Interviewer: A tyrosine, able both to stack and to hydrogen-bond, sits where two binder helices meet our target, the Hpt domain protein from Pirellula sp. SH-Sr6A.

The target sequence is: MLMNKKLHSPLAFDPDFTPVLIEFVSNLRLRDAAIREALRSKDLPSLRRIAHQLKGAFGAYGFPALTNLAADVERLIDSGEGLRDIAIASDRLLDAMSLVSAEPETL

The starting 76-residue minibinder is: DFMKLVIKFSNLLDNGGDKEEVEKLADKIIERIKDSDDEDFKNRAKKIMKFVLKMMRNFGFDDTKFKEEFEKIFSQ

How should we read the mutants?

Designer: The structures are computed, and every effect on binding is likewise predicted rather than measured. Each mutation is in the binder, and each mutant is compared with the parent sequence, the best design so far.

Interviewer: Any binding benefit from V6L?

Designer: None. It's a predicted liability. On binder helix 1, Val6 only grazes target Val20, while leucine rests against it. However, binder Ser10 loses its hydrogen bond to target Tyr61, so the extra bulk may unsettle the helix's fit.

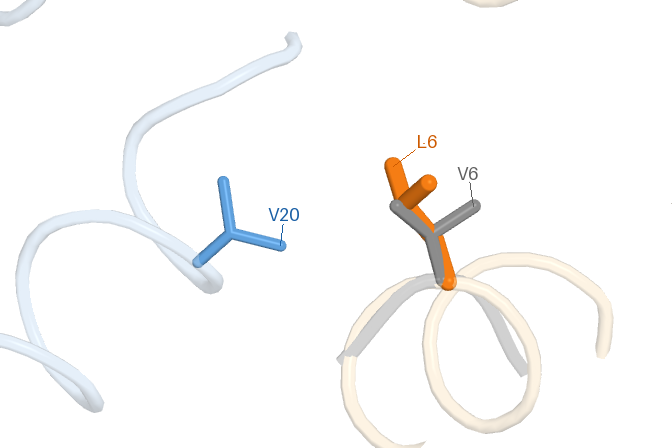
V6L beside target Val20, with the old side chain gray, the new one orange and target residues blue. Each close-up shows one of several predicted models, with close polar atoms joined by dashes; the description keeps to bonds found in a majority of the models.

Interviewer: What's the likely effect of I7F+K47F?

Designer: Likely a large loss in binding. Binder Ile7, on helix 1, nestles against target Pro19, Val20 and Glu23. Binder Lys47, on helix 3, forms salt bridges with target Asp14 and Asp16, which phenylalanine cannot do. The mutant can't be placed reliably, so its contacts are unknown.

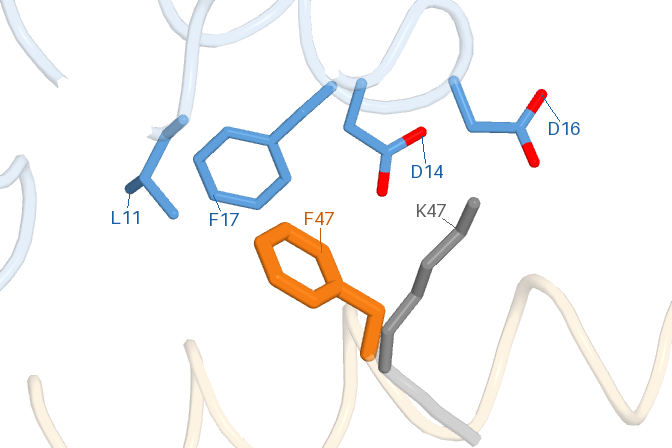
K47F with target Leu11, Asp14, Asp16 and Phe17.

Interviewer: Is it true that F51N+N58T would leave binding unaffected?

Designer: No, predicted binding would drop sharply. On helix 3, binder Phe51 lies against target Leu11, Phe17 and Tyr61, and binder Asn58 hydrogen-bonds to the backbone of target Gly56. No dependable arrangement emerges for the mutant. Asparagine probably suits that hydrophobic patch poorly, but the mutations aren't separated.

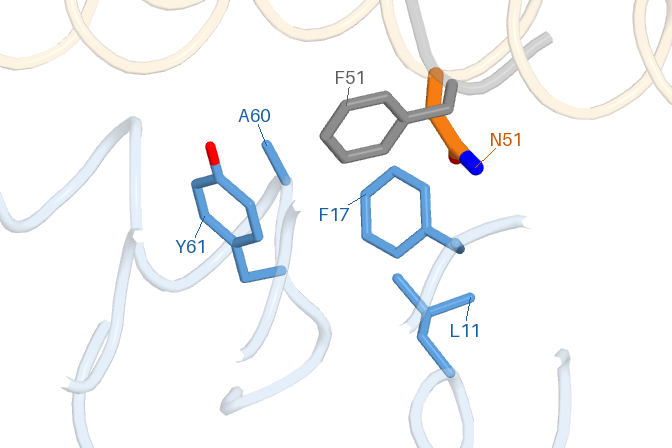
F51N with target Leu11, Phe17, Ala60 and Tyr61.

Interviewer: Up, down, or flat: binding after K47Q+F59Y?

Designer: Far down, in the prediction. Glutamine at 47 still touches target Phe17 but forfeits both salt bridges. Tyrosine at 59, on helix 3, meets target Gln53, Gly56 and Ala57 as phenylalanine does. The missing charge is a plausible cause, though tyrosine may contribute.

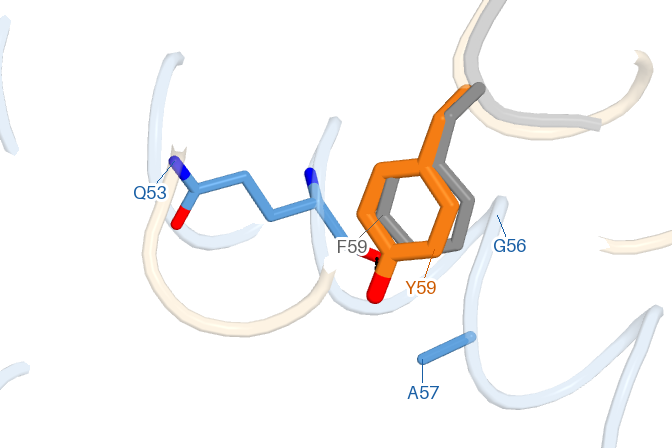
F59Y with target Gln53, Gly56 and Ala57.

Interviewer: Any binding benefit from F59H?

Designer: Yes, a predicted benefit. Histidine stays against target Gly56 and Ala57 while letting go of Gln53, and binder Asn58 picks up target Ala60. A side chain smaller than phenylalanine may fit this surface better. F59H joins the parent sequence.

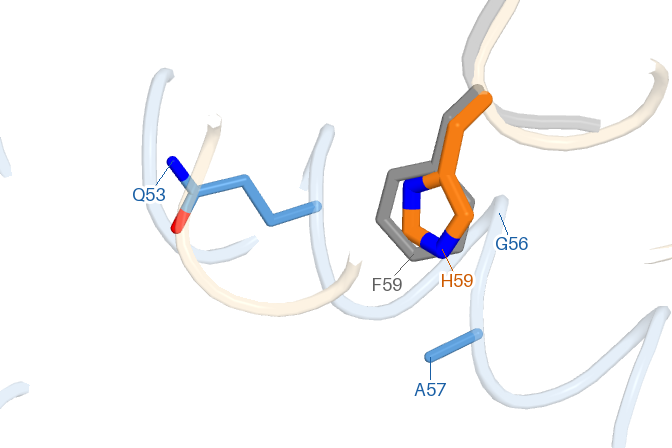
F59H with target Gln53, Gly56 and Ala57.

Interviewer: What's the likely effect of I7L+K47M?

Designer: A large predicted loss. Leucine keeps isoleucine's partners, whereas methionine retains target Phe17 but neither aspartate. Binder Phe51 also slips off target Leu11. Methionine offers much of lysine's reach without its charge, again suggesting that the salt bridges matter, although leucine isn't cleared.

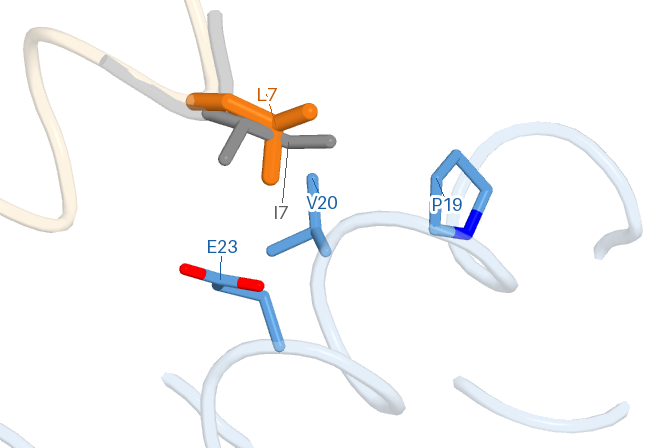
I7L with target Pro19, Val20 and Glu23.

Interviewer: Is it true that N15D+I48T would leave binding unaffected?

Designer: No, modelled binding would fall steeply. Binder Asn15, on helix 1, only skims target Arg31 and Gln53, and aspartate gains a salt bridge to that arginine. But on helix 3, threonine nearly loses binder Ile48's contact with target Phe17, and binder Lys47 loses its bridge to target Asp16. Those losses may outweigh the new pairing.

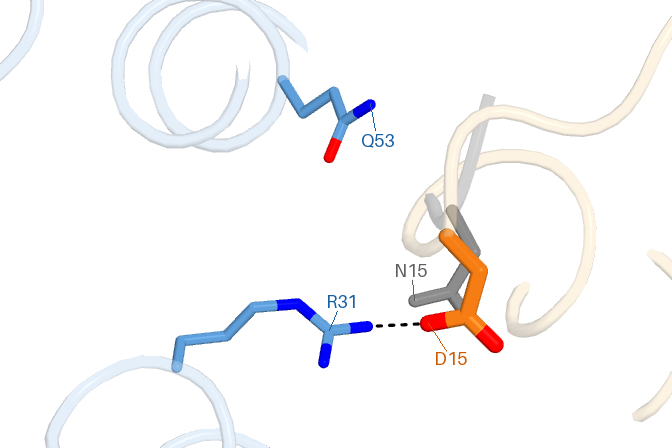
N15D with target Arg31 and Gln53.

Interviewer: Up, down, or flat: binding after I7Y+N15E?

Designer: Down, by a wide predicted margin. Tyrosine hydrogen-bonds to target Glu23 but leaves Pro19 and Val20, while the new glutamate makes a backbone hydrogen bond with target Gln53. Binder Asn11 loses its bonds to target Glu23 and Asn27. The new polar contacts seem poor compensation.

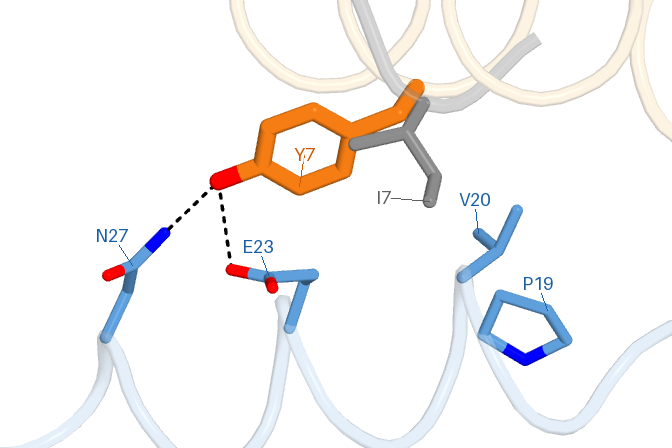
I7Y with target Pro19, Val20, Glu23 and Asn27.

Interviewer: Any binding benefit from H59L?

Designer: No benefit and no harm are predicted. Leucine touches target Gln53 and Gly56, where histidine touches Gly56 and Ala57. Both are smaller than phenylalanine, so size may matter more here than polarity. The parent sequence keeps histidine.

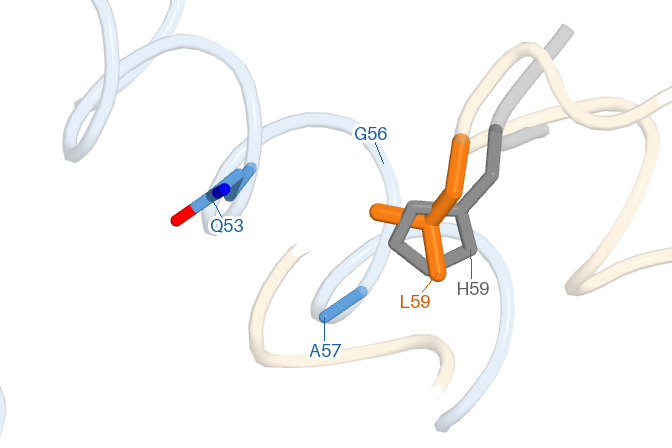
H59L with target Gln53, Gly56 and Ala57.

Interviewer: What's the likely effect of I7F alone?

Designer: A large loss is expected. Phenylalanine keeps target Val20 and Glu23 but misses Pro19, with no contact changes elsewhere. Compact, branched isoleucine apparently fits this stretch of target helix better than a flat ring.

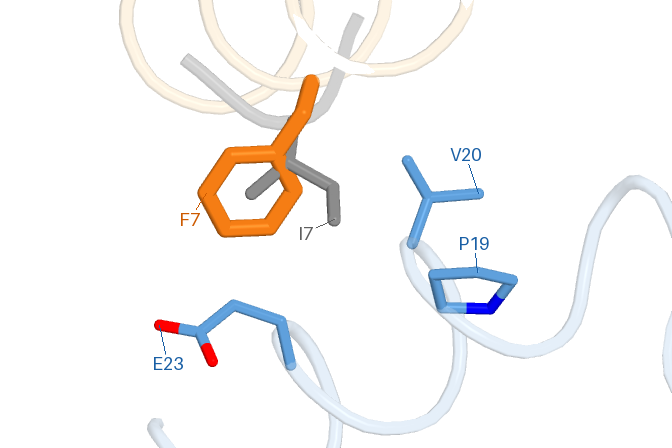
I7F with target Pro19, Val20 and Glu23.

Interviewer: Is it true that D1N+M55L would leave binding unaffected?

Designer: No, predicted binding would rise. On helix 3, binder Met55 covers target Ala60 and Tyr61, and leucine adds Ala57. Binder Asn15 also gains hydrogen bonds with target Arg31 and Gln53. Position 1, in a loop, has no lasting target contact either way, so a snugger leucine is the likelier cause, though it isn't isolated. Both mutations enter the parent sequence.

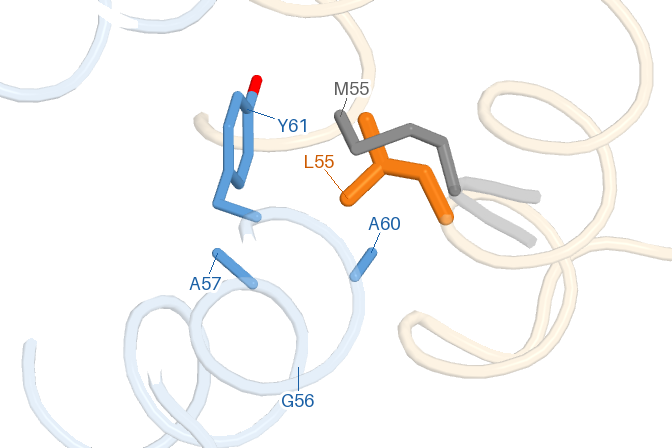
M55L with target Gly56, Ala57, Ala60 and Tyr61.

Interviewer: Up, down, or flat: binding after D14E+N58H?

Designer: Down, as modelled. Binder Asp14, on helix 1, leans on target Tyr61 and hydrogen-bonds to it. Glutamate trades that for target Phe24, keeping a backbone bond with Arg31. Histidine at 58 extends asparagine's contact with target Gly56 to Gly59 and Ala60. This pair alone can't apportion the loss.

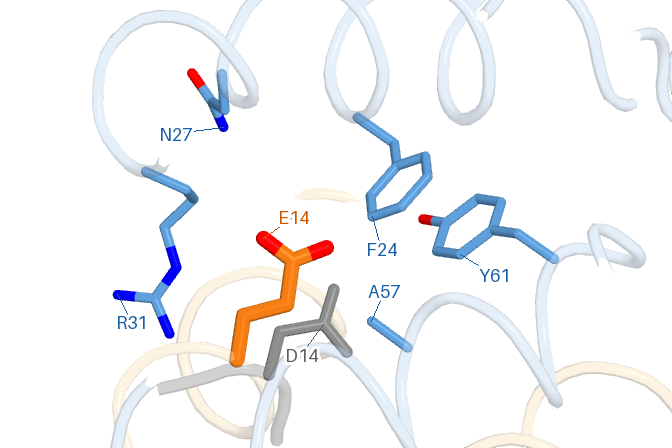
D14E with target Phe24, Asn27, Arg31, Ala57 and Tyr61.

Interviewer: Any binding benefit from D14E alone?

Designer: None. It's a computed liability. Glutamate reaches target Phe24 and Ala57 but gives up the hydrogen bonds with Tyr61 and Arg31, and binder Asn11 loses target Glu23. The charge is unchanged, so one extra methylene seems enough to disrupt this polar network.

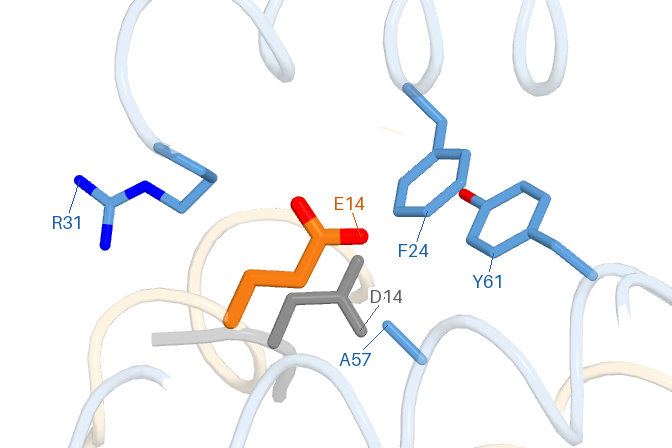
D14E with target Phe24, Arg31, Ala57 and Tyr61.

Interviewer: What's the likely effect of N58H alone?

Designer: Likely no real change in predicted binding. Histidine again adds target Gly59 and Ala60 to Gly56, so touching more residues needn't help. That points to D14E as the trouble in the pair. The parent sequence keeps Asn58.

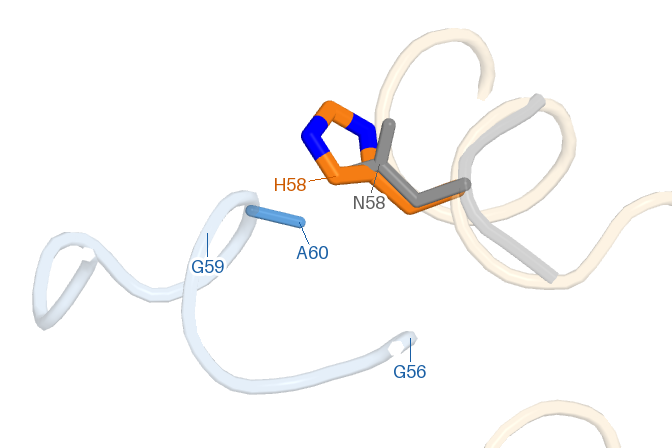
N58H with target Gly56, Gly59 and Ala60.

Interviewer: Is it true that D14E+E20K would leave binding unaffected?

Designer: No, binding is predicted to drop. Glutamate at 14 again swaps target Tyr61 and Arg31 for Phe24 and Ala57. Binder position 20, on helix 2, makes no consistent target contact with either charge, and reversing it brings no evident rescue.

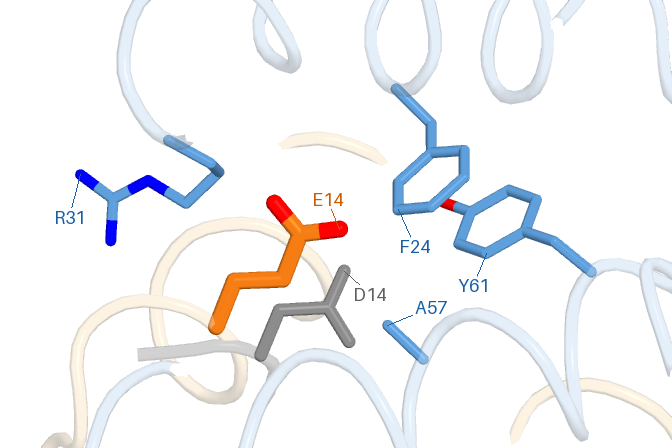
D14E with target Phe24, Arg31, Ala57 and Tyr61.

Interviewer: Up, down, or flat: binding after I7F in the current parent sequence?

Designer: Far down, by prediction. Where isoleucine engages target Pro19, Val20 and Glu23, the ring merely brushes Val20. Binder Asn11 also loses target Glu23. Phenylalanine seems a poor shape in this background too.

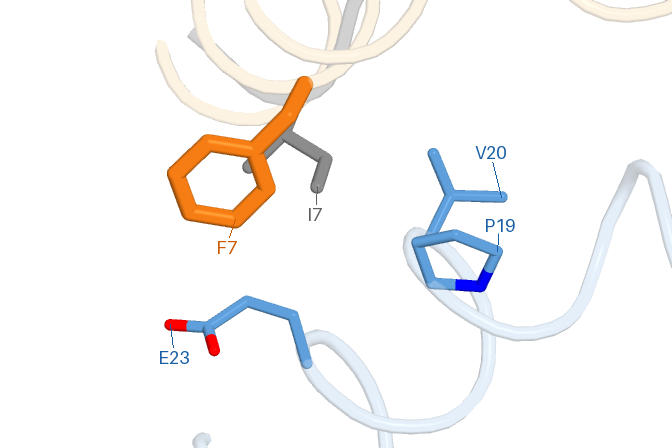
I7F with target Pro19, Val20 and Glu23.

Interviewer: Which design comes out best?

Designer: The one carrying D1N+M55L+F59H, predicted to bind far better than the start, with a confidently modelled interface.

Its sequence is: NFMKLVIKFSNLLDNGGDKEEVEKLADKIIERIKDSDDEDFKNRAKKIMKFVLKLMRNHGFDDTKFKEEFEKIFSQ

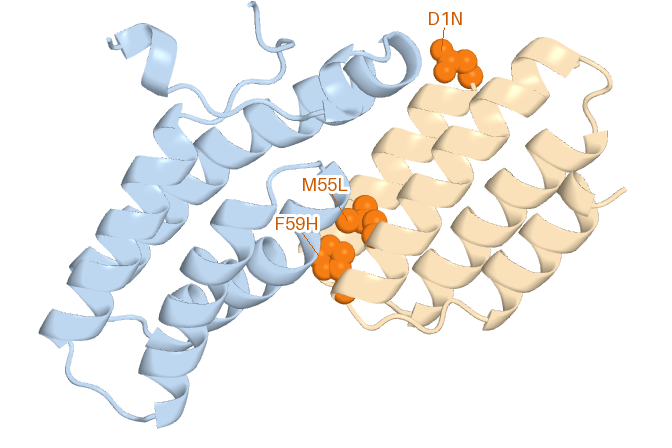
The final complex, with the target pale blue, the binder pale orange and the side chains changed by D1N+M55L+F59H as orange spheres.

Interviewer: What does this target want from a binder?

Designer: On binder helix 1, the predictions favor isoleucine at 7 against target Pro19, Val20 and Glu23, and a short aspartate at 14 bonding to target Tyr61. Binder Asn11 and Asn15 add hydrogen bonds with target Glu23, Asn27, Arg31 and Gln53.

On helix 3, they favor a positive lysine at 47 facing target Asp14 and Asp16, and hydrophobic residues at 48, 51 and 55 covering target Phe17, Ala60 and Tyr61, though that evidence comes from paired mutations. Position 59 does better with histidine or leucine than with phenylalanine, and 58 accepts asparagine or histidine.

They argue most directly against phenylalanine at 7, glutamate at 14 and leucine at 6, and more tentatively against removing the charge at 47 or making 48 or 51 polar.